Client: This site poses a mixed chemical problem. Much of it is greasy, with leucines and prolines, but its loops also expose polar backbone, and an arginine brings positive charge. A binder has to cover the grease without leaving the polar groups unsatisfied. The target is a MoaF-like domain-containing protein, and the starting binder is a nanobody.

Target sequence: MTAALPGFAGRTYLFEVDNGAAFRNSYSADGTRLRWEGLGESAGQYEDVPLHTAAIAPGIWFISWTERSGITVSHVMDLNSLTVKVFWTWEGETGRVGELHTGTLTPA

Starting nanobody sequence: QVQLVESGGGLVQAGGSLRLSCAASGFTFIIIITHWYRQAPGKEREWVAAINYDGGRTHYADSVKGRFTISRDNAKNTVYLQMNSLKPEDTAVYYCNVLVADVEGEEYIYWGQGTQVTVSA

Consultant: Residues are counted sequentially along each chain, so nanobody positions don't follow an antibody numbering scheme. Structures and binding outcomes alike are computed here, and nothing has been measured.

Client: Begin with CDR3 of the nanobody. What does arginine in place of Glu106 do?

Consultant: The mutation is computed to be favorable, so the working design now carries Arg106. Glu106 packs against the target's Ala4, while Arg106 only grazes it. The charge flips from negative to positive, but the listed contacts don't explain the gain.

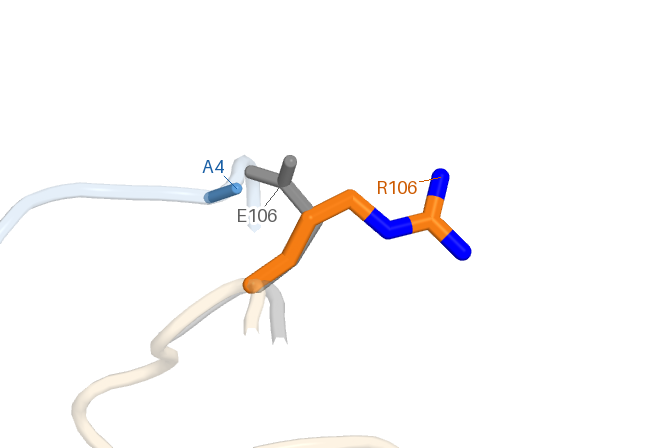
Arginine in place of Glu106, near Ala4 of the target; the old side chain is gray, the new one orange and the target's residues blue. Each close-up shows one of several predicted models, with close polar atoms joined by dashes; the text counts only contacts that most of the models share.

Client: Nearby in CDR3, what about proline in place of Tyr110?

Consultant: This design is inferior by the score, and Tyr110 stays. The tyrosine makes only slight contact with the target's Thr2, and the proline makes no steady contact at all. Losing the large aromatic ring may matter, though such a small contact is thin evidence.

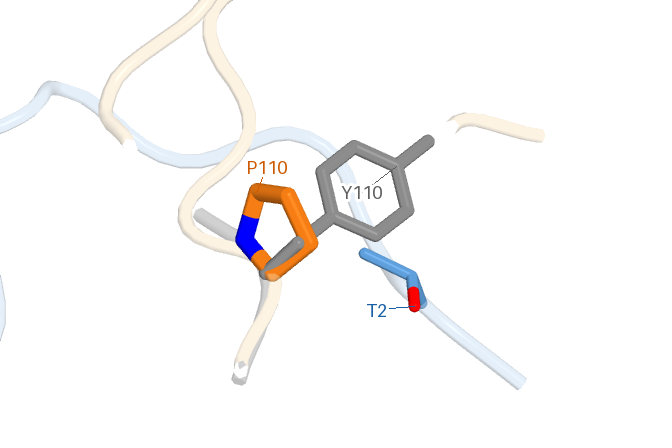
Proline in place of Tyr110, with Thr2 of the target.

Client: Turn to CDR1. Suppose leucine replaces both Ile32 and Ile33.

Consultant: The pair is computed to be strongly unfavorable, and both isoleucines remain. In the working design, Ile32 covers the target's Pro58, Gly59 and Asn80, while Ile33 sits against Leu82. With both leucines, the model gives no reliable placement, so no new contacts can be read. Leucine is as greasy as isoleucine, so lost greasiness can't be the reason, and the pair doesn't show which change hurts.

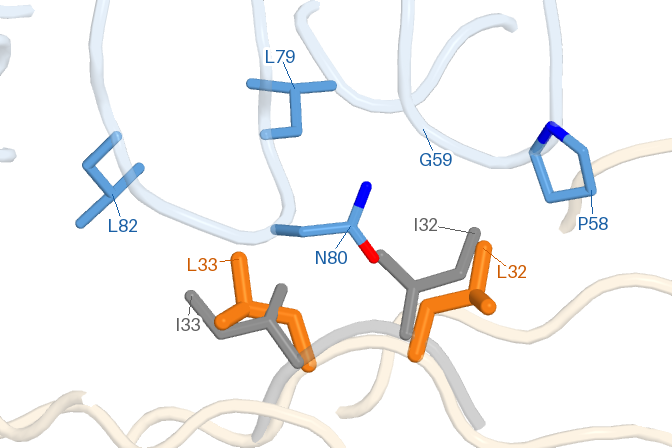
Leucine in place of Ile32 and Ile33, laid onto the earlier design's pose, with Pro58, Gly59, Leu79, Asn80 and Leu82 of the target.

Client: Now alanine in place of Ile32, together with leucine in place of Tyr53 in CDR2.

Consultant: By the score, this design is far inferior, so neither mutation is kept. Ile32 fills space over Pro58, Gly59 and Asn80, whereas Tyr53 just brushes Asn80. The predicted complex loses its dependable pose. Alanine's small side chain probably covers too little of the greasy surface, but Tyr53 changes too, so the blame can't be assigned.

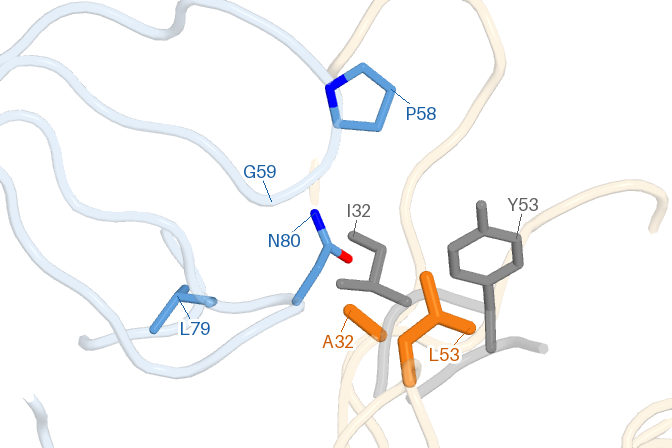
Alanine in place of Ile32 and leucine in place of Tyr53, with Pro58, Gly59, Leu79 and Asn80 of the target.

Client: And serine in place of Ile32, combined with phenylalanine in place of Tyr110?

Consultant: Strongly unfavorable, as computed; the working design is unchanged. Once more the isoleucine's packing on Pro58, Gly59 and Asn80 is at stake, along with the tyrosine's faint touch on Thr2, and the model finds no trustworthy arrangement. Serine is small and polar, a likely poor match for this patch, but the share due to phenylalanine is unknown.

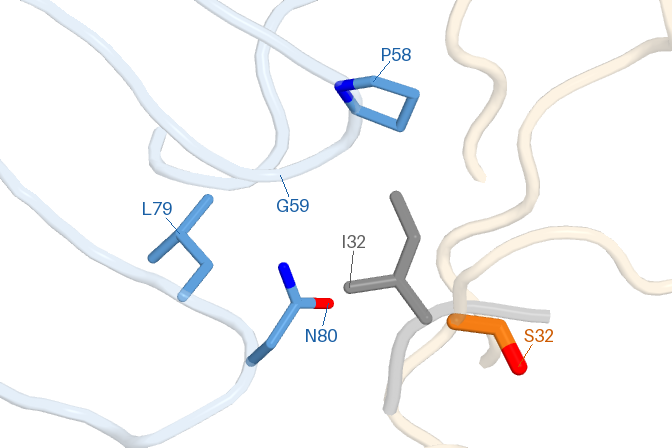
Serine in place of Ile32, with Pro58, Gly59, Leu79 and Asn80 of the target.

Client: Back in CDR3, consider histidine in place of Ile109.

Consultant: That mutation is superior by the score, and His109 joins Arg106 in the working design. Ile109 only packs on the target's Gly7. The histidine side chain hydrogen-bonds to the backbone of Gly7 and packs on Arg11. Elsewhere, Ile30 gains packing on Pro58 and Glu107 gains it on Pro6 and Gly7, while Asn97 loses its hydrogen bond to Arg11. A polar side chain that can satisfy exposed backbone is a plausible reason for the gain.

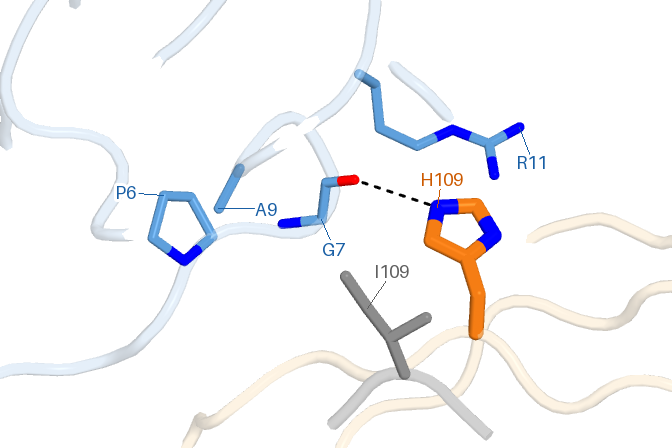
Histidine in place of Ile109, with Pro6, Gly7, Ala9 and Arg11 of the target.

Client: In CDR2, what follows from serine in place of Asn52 along with asparagine in place of Arg57?

Consultant: The pair is computed to be favorable, and the working design takes on both. Position 52 touches the target's Asn80 only lightly before and after, and position 57 packs on Ser81 in either form. The contacts therefore don't explain the improvement, and the two mutations can't be credited separately.

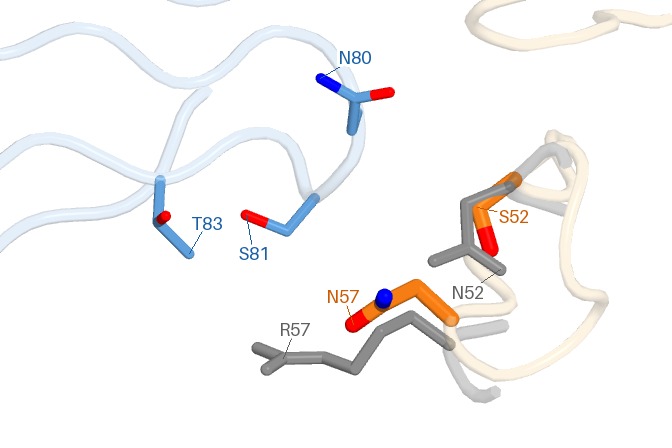
Serine in place of Asn52 and asparagine in place of Arg57, with Asn80, Ser81 and Thr83 of the target.

Client: What if valine takes the place of Glu107 in CDR3?

Consultant: It is inferior by the score, and by a wide margin, so Glu107 stays. This glutamate is the busiest residue in the interface. Its backbone pairs with that of Leu5, its side chain hydrogen-bonds to Trp61 and to the backbone of Gly7 and Gly59, and it packs on Pro6, Gly7 and Trp61. With valine, no confident complex emerges. A likely reason is that valine's greasy side chain can't form hydrogen bonds.

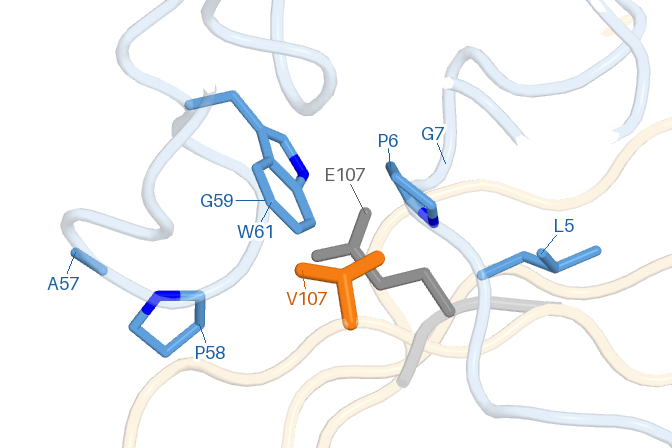
Valine in place of Glu107, with Leu5, Pro6, Gly7, Ala57, Pro58, Gly59 and Trp61 of the target.

Client: Try leucine in place of Ile32 alone in CDR1, with glutamate in place of Val103 in CDR3.

Consultant: This design is computed to be neutral, about level with the working design, which stays as it is. Ile32 now packs on Pro58, Gly59, Leu79 and Asn80; Leu32 keeps only Pro58. Ile33 picks up Asn80 and His109 gains a hydrogen bond to Arg11, while Ile30 lets go of Pro58. Position 103 has no steady contact in either form. Leucine is still large and greasy, which may be why the pose survives.

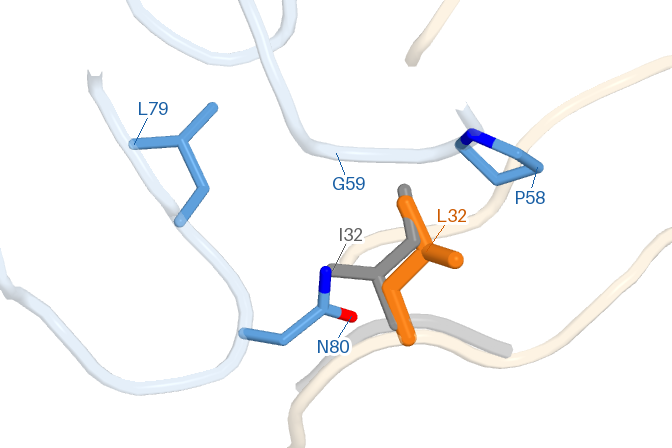
Leucine in place of Ile32, with Pro58, Gly59, Leu79 and Asn80 of the target.

Client: And histidine at two places, replacing Ile32 and Arg106?

Consultant: Far inferior by the score, and neither is adopted. Before the change, Ile32 covers Pro58, Gly59, Leu79 and Asn80, and Arg106 packs on Leu5. Afterward, the model can't place the binder with confidence. A polar ring may suit the greasy patch under position 32 badly, but the loss of Arg106 could contribute as well.

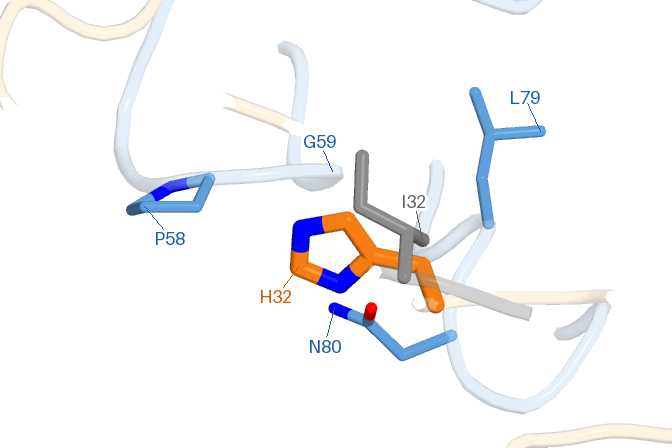
Histidine in place of Ile32, with Pro58, Gly59, Leu79 and Asn80 of the target.

Client: Then take serine in place of Ile32 with nothing else altered.

Consultant: On its own, the mutation is computed to be strongly unfavorable, and Ile32 is retained. The packing on Pro58, Gly59, Leu79 and Asn80 has no readable replacement, because the predicted pose is unreliable. This isolates the serine: swapping a large greasy side chain for a small polar one is enough to spoil the prediction, probably through lost hydrophobic cover.

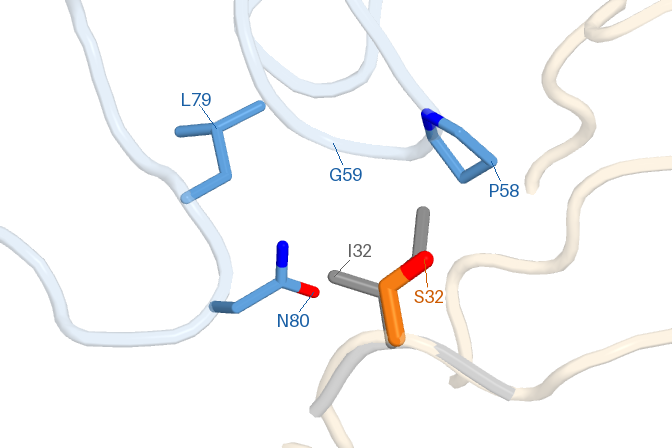
Serine alone in place of Ile32, with Pro58, Gly59, Leu79 and Asn80 of the target.

Client: In CDR3, how does threonine in place of Glu107 fare alongside tryptophan in place of His109?

Consultant: The pair is unfavorable by computation, so Glu107 and His109 remain. Thr107 still hydrogen-bonds to the backbone of Leu5 and Gly7 and packs on Trp61, but the bonds to Gly59 and Trp61 are gone. Trp109 keeps the histidine's contacts with Gly7 and Arg11. Threonine's smaller, uncharged side chain may be what costs, although the tryptophan can't be cleared.

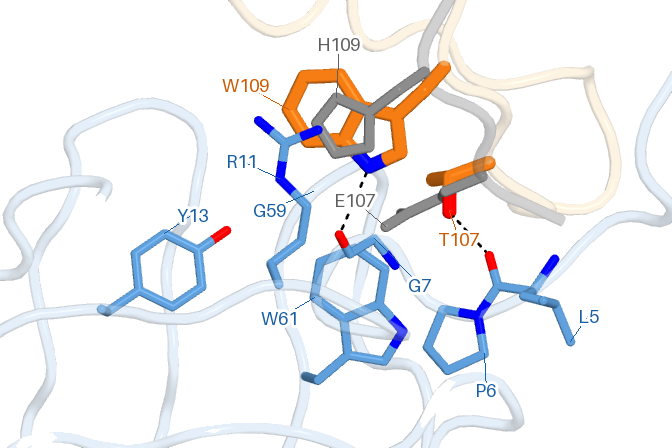
Threonine in place of Glu107 and tryptophan in place of His109, with Leu5, Pro6, Gly7, Arg11, Tyr13, Gly59 and Trp61 of the target.

Client: What about lysine in place of Ala101, also in CDR3?

Consultant: By the score it is inferior by a large margin, and the alanine stays. Ala101 lightly touches Pro58, and with lysine no dependable pose is found. A long, charged side chain probably fits poorly where a small one sits beside a proline.

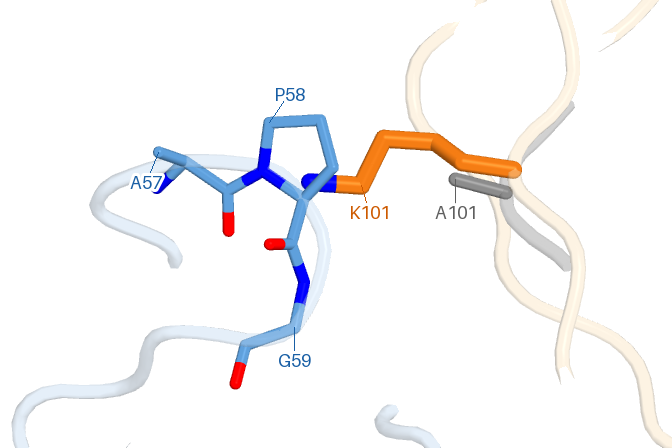
Lysine in place of Ala101, laid onto the earlier design's pose, with Ala57, Pro58 and Gly59 of the target.

Client: Methionine in place of Leu99 looks like a gentler CDR3 change. Is it?

Consultant: No, it is computed to be strongly unfavorable, and Leu99 is kept. Yet Met99 packs on Gly7 and Leu79 just as the leucine does. The one listed loss is Ile32's packing on Leu79, which hardly accounts for so large a drop.

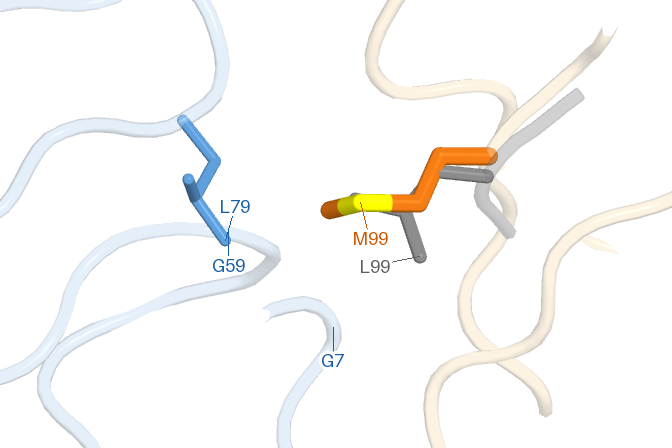
Methionine in place of Leu99, with Gly7, Gly59 and Leu79 of the target.

Client: Consider isoleucine at that position instead, with leucine in place of Ala50 in CDR2.

Consultant: This design is inferior by the score, so the working design holds. Leu50 turns a light touch on Leu82 into real packing, but Ile99 keeps Gly7 and drops Leu79. Ile32 also loses Gly59 and Leu79, while Ile33 gains Leu79 and Asn80. More grease in one spot evidently doesn't guarantee a better prediction, and the pair hides which mutation costs more.

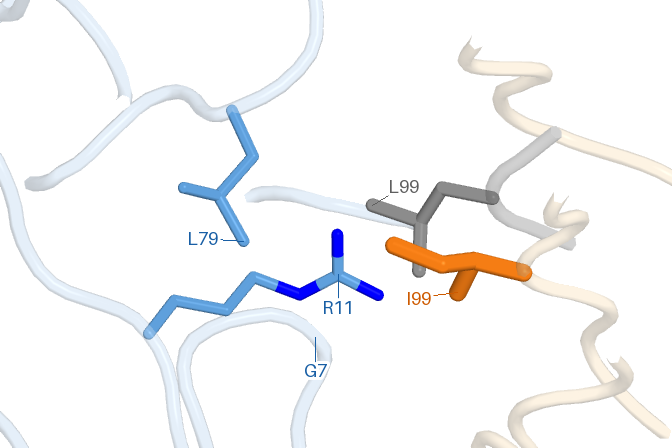
Isoleucine in place of Leu99, with Gly7, Arg11 and Leu79 of the target.

Client: And proline in place of Ile33 in CDR1?

Consultant: It is computed to be strongly unfavorable, and Ile33 remains. The isoleucine packs on Leu82; with proline, no reliable pose is left to inspect. Proline is smaller and more rigid, so it may fail to fill the same space.

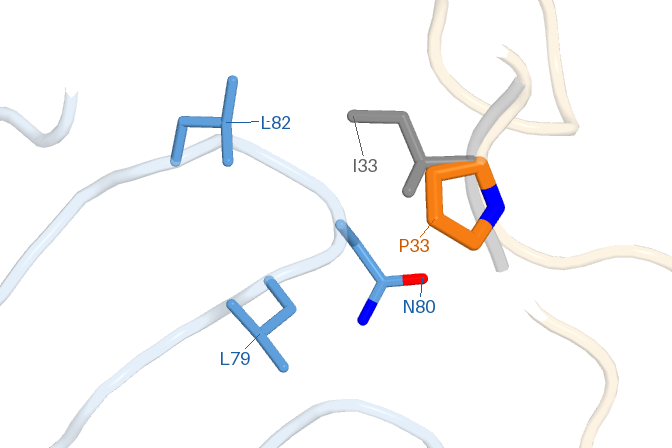
Proline in place of Ile33, laid onto the earlier design's pose, with Leu79, Asn80 and Leu82 of the target.

Client: Which design stands at the end?

Consultant: The best is the one carrying Arg106, His109, Ser52 and Asn57. It is far superior to the start by the score, and its predicted interface is confident.

Final nanobody sequence: QVQLVESGGGLVQAGGSLRLSCAASGFTFIIIITHWYRQAPGKEREWVAAISYDGGNTHYADSVKGRFTISRDNAKNTVYLQMNSLKPEDTAVYYCNVLVADVEGREYHYWGQGTQVTVSA

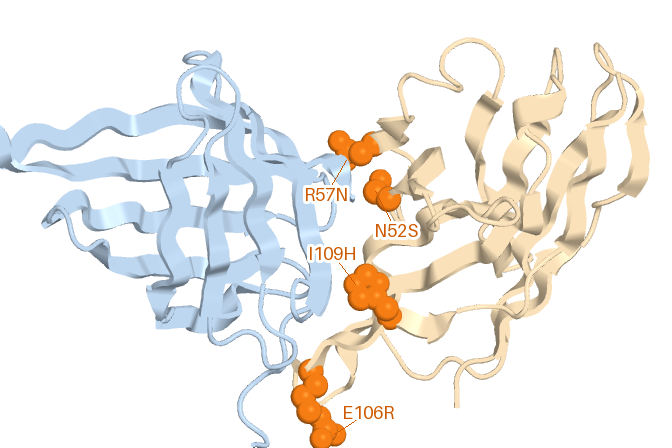
The whole final complex, with the target pale blue, the binder pale orange and the side chains that differ from the start shown as orange spheres.

Client: So what does this target want from a binder?

Consultant: The predictions favor a large, greasy side chain at position 32, over Pro58 and its neighbors. Isoleucine serves, leucine looks tolerable in one pairing, and serine alone is heavily penalized. Isoleucine is also preferred at 33, against Leu82, with proline to be avoided. At 99, leucine beside Gly7 and Leu79 is favored over methionine, and probably over isoleucine.

The exposed loop backbone calls for polar partners. Glutamate at 107 is the anchor, and valine there is strongly disfavored. Histidine at 109 is preferred to isoleucine, beside Gly7 and Arg11. Arginine at 106 is favored over glutamate, for reasons the contacts don't show. Serine at 52 and asparagine at 57 help as a pair. Finally, the predictions advise against lysine at 101, where a small residue fits, and against proline at 110.